# Mutating a minibinder against a Clp ATPase C-terminal domain

The target is a Clp ATPase C-terminal domain-containing protein from Parcubacteria group bacterium CG23_combo_of_CG06-09_8_20_14_all_35_6.

Target sequence: MNRIDEIIIFNYLGKSEIKKIVNLELEKVVLRLKAKRINIRFTDKVKDFLAEKGFDPNLGARPLKRVIQQLILDPLALKIVTGEIKTSLPVLIDEDSGKIIFSLSEMKASKLREKVSTSSQ

Starting binder: DPHRRRRRIIIFLVDEDYGPLSPRDARRVTRKILRQLESERLRRVIDYFRSQSPDDDIVLIVQLLPDGRLRVTVSLEGGDEPITIVIN

Computed backbone of the complex, before any changes:
């Protein structure tokens, strides 16, 4: 370090850091599912939702792993087993009004919106 | 801010499940991470982020693992591309 840095140490996670933890944990999930040939993406809305549900002022981010399992992984596994979601197609995971939404057509809709946005710019 | 000359390294200590450490563990991990800030491994990671954004604060999330190792995740305060290393 060529400059003098001020070092600040906290024995807790603040709310502003929870989003970083969400991203770290979701990256692990993405990699684990990719190894099973399941491609998923998360919207910022889901990340914000998980940050809210996965944080407790007294426990920090301890609830986060359970929340991801219960709200994301368990429902996704069920939808794959029942055939509602095909593992050969990418899955977009979103949130609307406190409910997690699994979508295949969102990638196609996203590509269509991207083309329209580019042409109007 | 033209008056802000000092950049910060902001360190958050957490256990395996991202909760707070006991006071004893927090003291032990603090000593260890402060020593490691002078190590070549962690210095290279910090220098990498400094080269990307020389004046931004750097965040370390220091996770104490059950076996006593530290998992250290380094990022810019506003960044989204962290680097993780494990320290014995």

All structures and binding effects here are computed predictions, not experimental measurements.

1. Q: Binder loop residue L21 hydrogen-bonds through its backbone to target N11, and helix residue L37 rests against target I7. Could L to E at both positions tighten the hold? A: No, the predicted hold is far looser. The binder shifts, E21 only grazes target N58 and R62, and E37 loses contact. Charge probably suits I7 poorly, though either mutation could be responsible. The starting design remains the parent, the best so far.

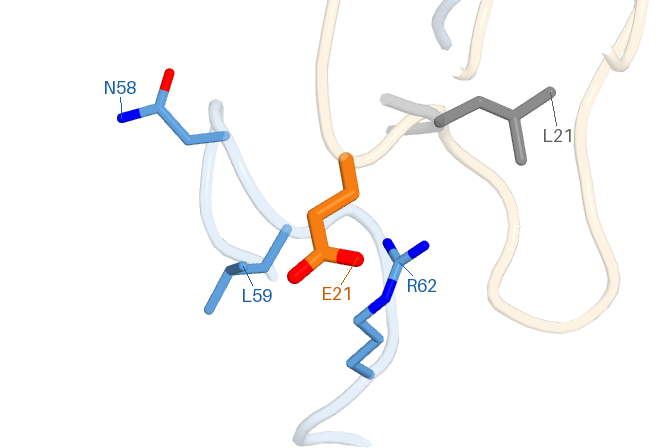
L to E at position 21 near target N58, L59 and R62, with the old binder overlaid on the new pose (old side chain gray, new orange, target blue). Here and below, any dashes link polar atoms that lie close in one sampled model; the description keeps to bonds found in a majority of the models.

2. Q: Binder helix residue R43 brushes target M1, and strand residue R71 lies near the like-charged target K28. How do R to E at position 43 and R to Y at position 71 affect recognition? A: Predicted recognition is essentially the same, so the parent stays. E43 makes no lasting contact, and Y71 leans on K28. Removing the apparent repulsion brings no net gain in this pairing.

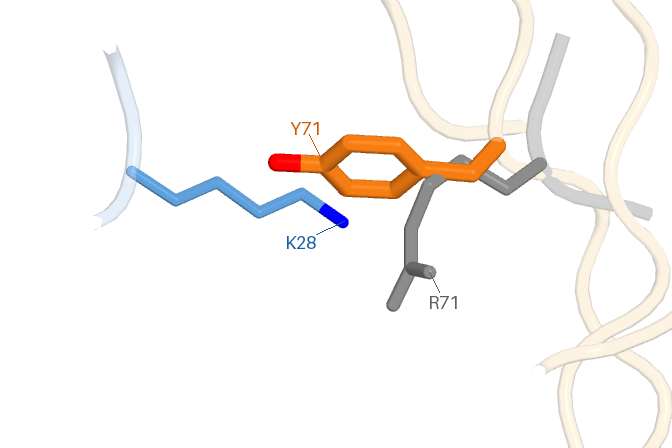
R to Y at position 71, beside target K28.

3. Q: Binder helix residue T30 grazes target I9, while loop residue G78 has no regular partner. Is binding worse or better with T to S at position 30 and G to N at position 78? A: Better, as modelled, and both mutations carry forward. S30 still grazes I9, N78 brushes target K20, and binder P20 settles against target L59. These light contacts do not clearly explain the gain.

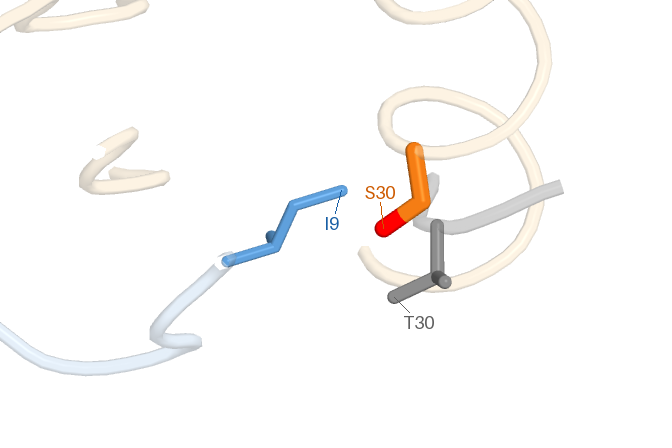
T to S at position 30, near target I9.

4. Q: Binder strand residue I11 touches target I9 and makes backbone hydrogen bonds with target I8 and F10. Loop residue G19 skims target L59 and R62. With I to L at position 11 and G to E at position 19, is less affinity retained? A: Yes, less is predicted, so the parent stands. L11 keeps its contacts and adds target I7. E19 forms a salt bridge with R62, but binder D15 loses its own, and binder Y18 loses its backbone bond to target A61. The new bridge may merely displace existing interactions.

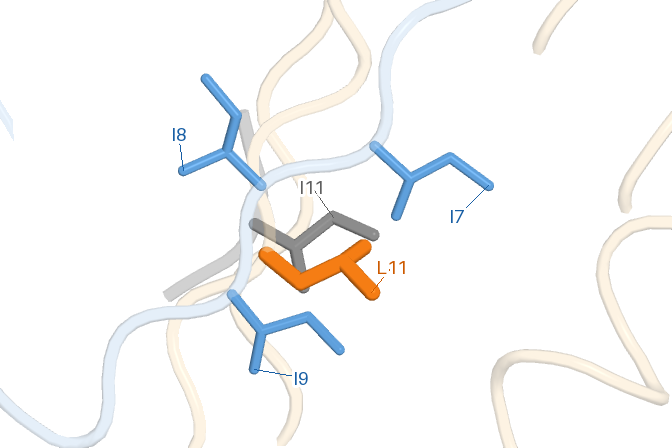
I to L at position 11, with target I7, I8 and I9.

5. Q: On the binder's strands, F12 lies against target F10, L13 and E17, and I61 against target I21. Could F to N at position 12 and I to D at position 61 strengthen the grip? A: No, the computed grip is much weaker, and both are dropped. N12 keeps only L13, while D61 leaves I21 and hardly reaches L13 and E17. Small polar side chains probably cover this largely hydrophobic surface poorly.

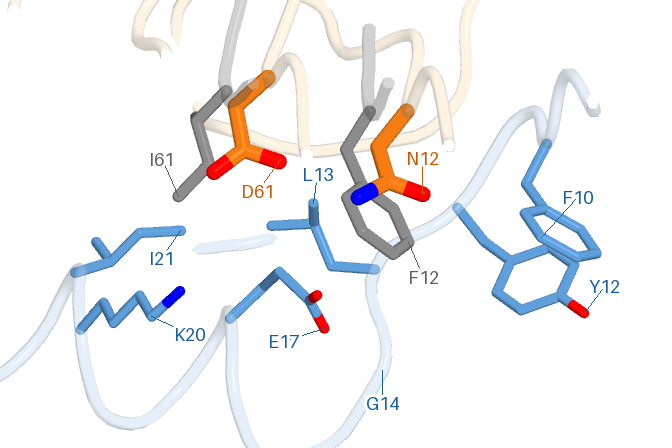
F to N at position 12 and I to D at position 61, around target F10, L13, E17 and I21.

6. Q: Binder helix residue R50 forms a salt bridge with target D5, and loop residue E77 makes a backbone hydrogen bond to target K20. What do R to K at position 50 and E to K at position 77 do to recognition? A: Predicted recognition improves, making this the new parent. Both interactions persist, although binder R7 loses its bridge to D5 and binder L21 its bond to target N11. Reversing the charge at 77 may suit the nearby target E17, but neither mutation is tested alone.

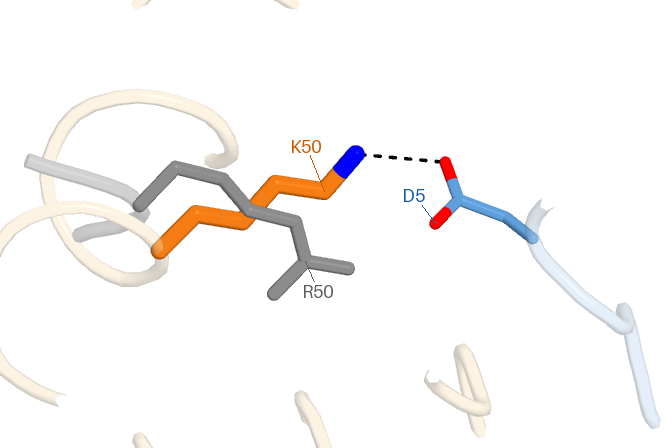
R to K at position 50, beside target D5.

7. Q: Binder strand residue I10 touches target F10. Is binding worse or better with I to L at position 10? A: Better in the prediction, and L10 is kept. It touches both target I8 and F10, while binder R8 releases I8. Leucine branches farther from the backbone, which probably helps it span these hydrophobic neighbours.

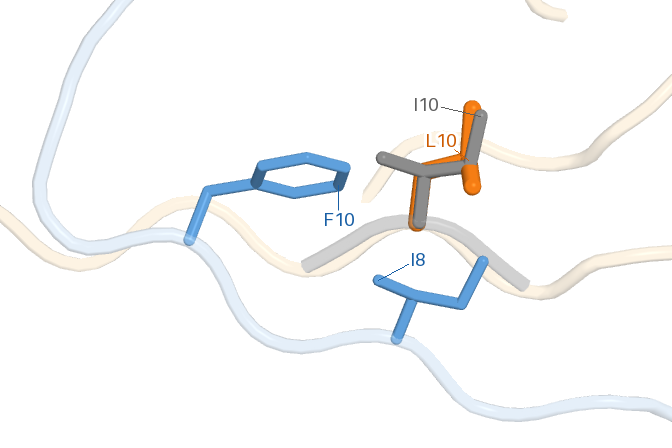
I to L at position 10, with target I8 and F10.

8. Q: Binder loop residue D17 forms a salt bridge with target K65. Does D to Y at position 17 leave less affinity than the parent has? A: Yes, modelled affinity falls, so D17 stays. Y17 meets target R62 and the backbone of target A61, but the K65 bridge disappears. Binder D15 also loses target R62, and binder Y18 loses target E25. The neutral ring seems to unsettle the loop's charge pairing.

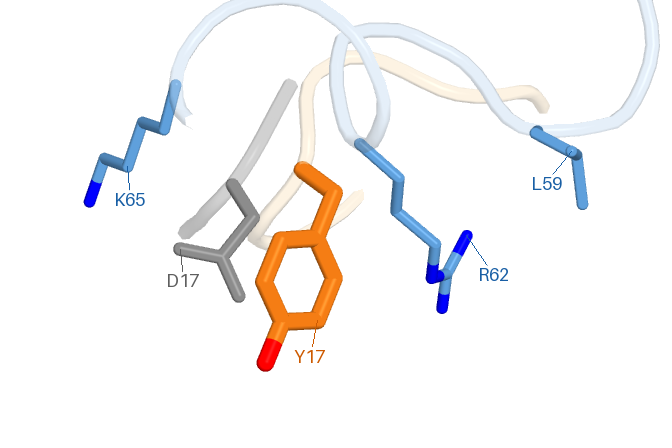
D to Y at position 17, near target L59, R62 and K65.

9. Q: Binder K50 pairs with target D5. Could K to L at position 50 give a tighter hold? A: No, the expected hold stays similar, and K50 remains. L50 rests on target I4, while binder R6 and R7 pick up contacts with D5. These may offset the lost salt bridge.

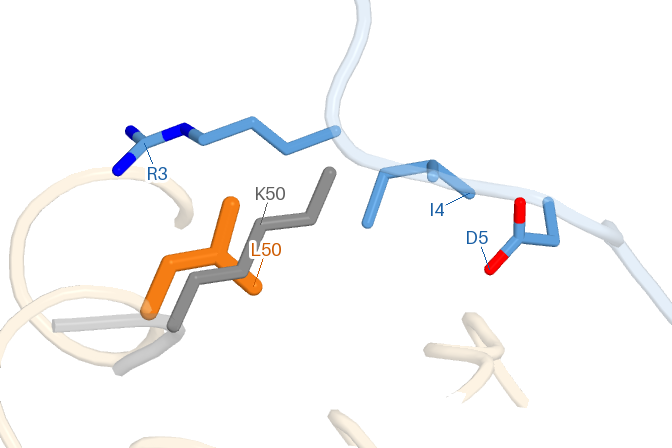
K to L at position 50, near target R3, I4 and D5.

10. Q: Binder loop residue Y18 nestles against target I21, E25 and A61, hydrogen-bonding to E25 and to the A61 backbone. How does Y to F at position 18 affect recognition? A: It looks essentially the same in the model, so Y18 stays. F18 loses the E25 hydrogen bond, keeps the rest and adds target L24. The ring appears to matter more than the hydroxyl.

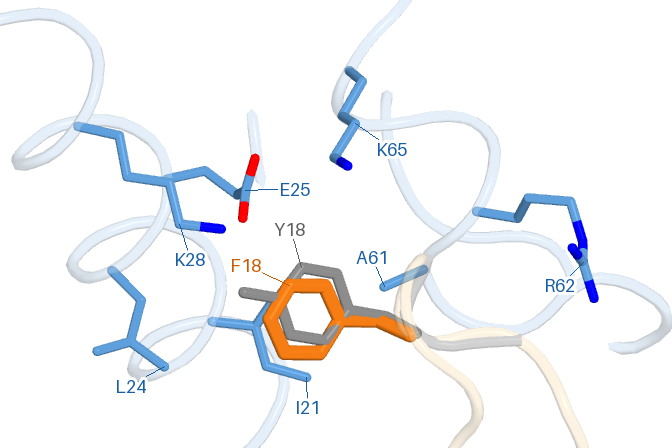
Y to F at position 18, among target I21, L24, E25 and A61.

11. Q: Binder loop residue E16 only skims target K65. Is binding worse or better with E to F at position 16? A: Worse, by prediction, and the parent stands. F16 also just skims K65, so direct contacts explain little. Losing negative charge near a basic patch, or exposing a greasy ring, could be the cost.

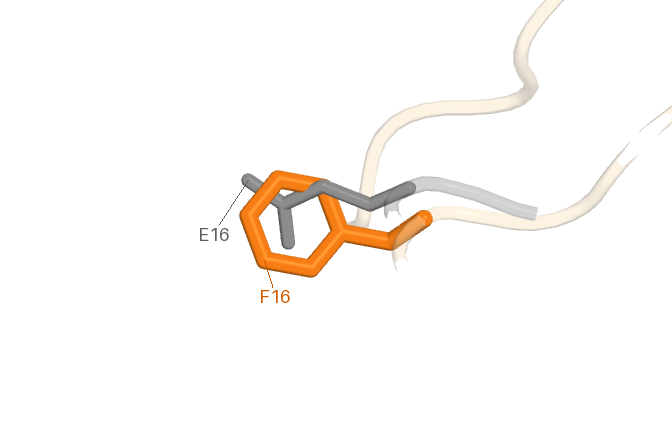
E to F at position 16, with no target residue close enough to draw.

12. Q: Binder E16 lies at the fringe of target K65, and binder L37 covers target I7. With E to L at position 16 and L to E at position 37, is less affinity retained? A: Yes, computed affinity drops, and neither is kept. L16 remains peripheral, and E37 scarcely reaches I7. The result echoes steps 1 and 11, so both mutations may contribute.

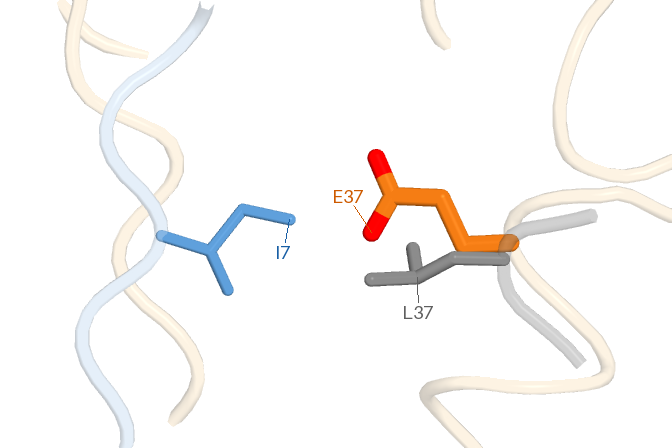
L to E at position 37, near target I7.

13. Q: In the binder's loop, Y18 contacts target I21, E25 and A61, and P20 contacts target L59. Could Y to E at position 18 and P to E at position 20 tighten the hold? A: No, the predicted hold is far looser, and the parent stays. E18 occupies the same site but puts negative charge beside E25. E20 trades L59 for target N11 and a backbone hydrogen bond with target R62. Repulsion and the loss of both the aromatic ring and the rigid proline are plausible causes.

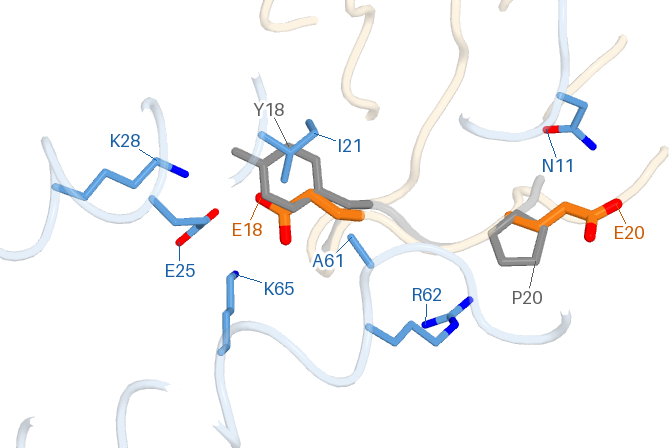
Y to E at position 18 and P to E at position 20, near target N11, I21, E25, A61 and R62.

14. Q: Binder helix residue D47 has no consistent target partner. What does D to N at position 47 do to recognition? A: Modelled recognition is essentially unchanged, and D47 stays. N47 finds no partner either, so this charge probably matters little.

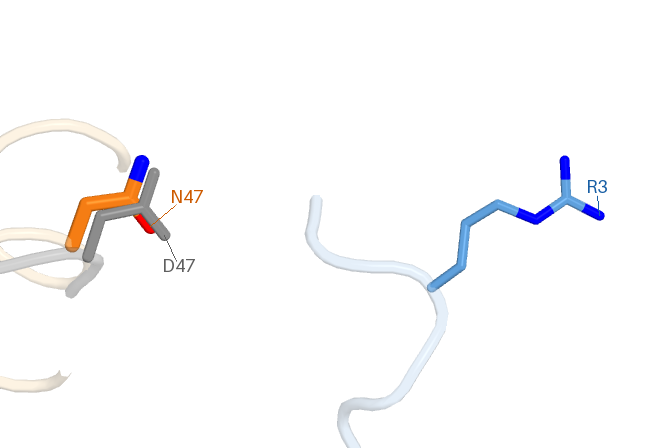
D to N at position 47, near target R3.

15. Q: Binder L10 spans target I8 and F10. Is binding worse or better with L to V at position 10? A: Predicted binding is worse, so L10 remains. V10 touches only F10, and binder R8 returns to I8. Like the original isoleucine, valine branches next to the backbone and seems to lack leucine's reach.

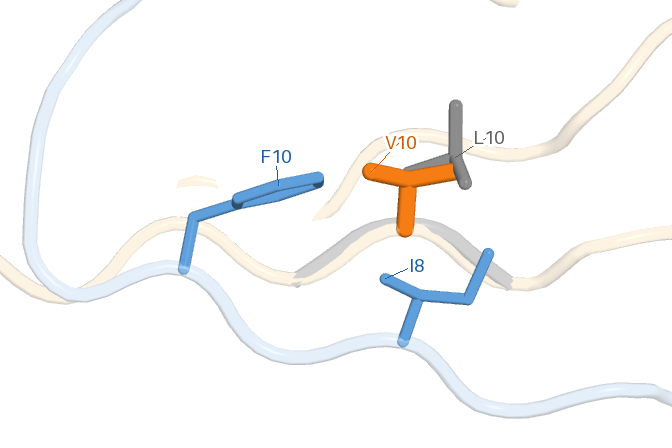
L to V at position 10, with target I8 and F10.

16. Q: Binder Y18 sits against target I21, E25 and A61, while binder G19 brushes target L59 and R62. With Y to D at position 18 and G to F at position 19, is less affinity retained? A: Yes, far less is predicted, and both are discarded. D18 keeps only I21, and F19 leans on R62. Binder D15 and D17 lose their salt bridges, and binder P20 leaves L59. Removing one ring and inserting another in place of glycine probably distorts the loop.

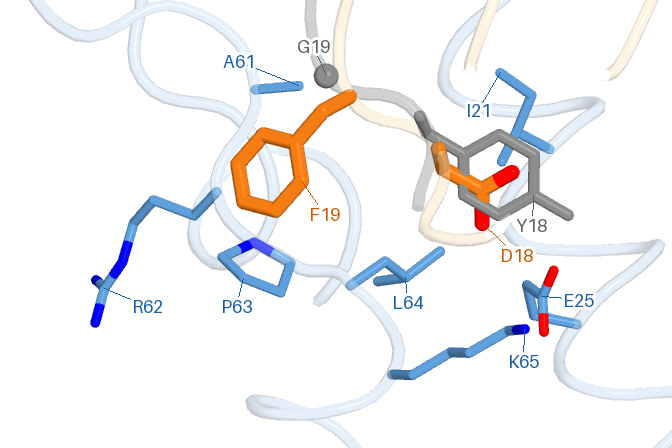
Y to D at position 18 and G to F at position 19, near target I21, E25, A61, R62 and K65.

The best design comes from step 7 and is predicted to bind far better than the start. It carries L10, S30, K50, K77 and N78, and in its confidently modelled interface K77 forms a salt bridge with target E17.

Final binder: DPHRRRRRILIFLVDEDYGPLSPRDARRVSRKILRQLESERLRRVIDYFKSQSPDDDIVLIVQLLPDGRLRVTVSLKNGDEPITIVIN

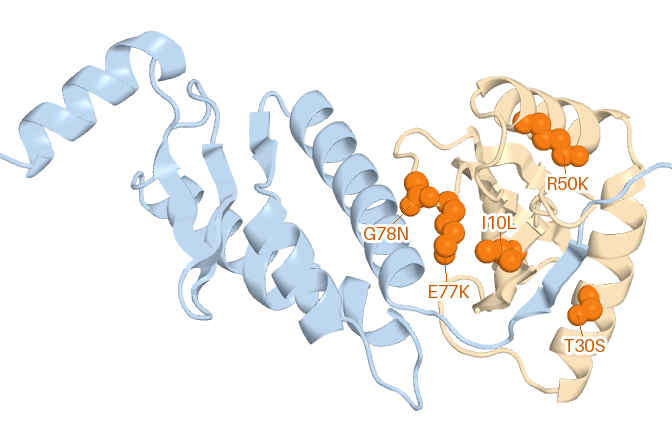
The final complex, with the target pale blue, the binder pale orange and mutated side chains as orange spheres.

The predictions favor a binder strand, around positions 9 to 13, that pairs backbone to backbone with target E6, I8 and F10. Leucine suits binder position 10 better than isoleucine or valine. Hydrophobic side chains also appear preferable at binder positions 12, 37 and 61, covering target F10, L13, I7 and I21, although that evidence comes from paired mutations.

In the binder's loop, the predictions favor an aromatic ring at 18 and acidic residues at 15 to 17, near target R62 and K65. Position 50 tolerates lysine or leucine, and lysine at 77 complements target E17. The changes to avoid are acids at 18 or against hydrophobic patches, greasy replacements at 16 and 17, and possibly any bulk in place of G19.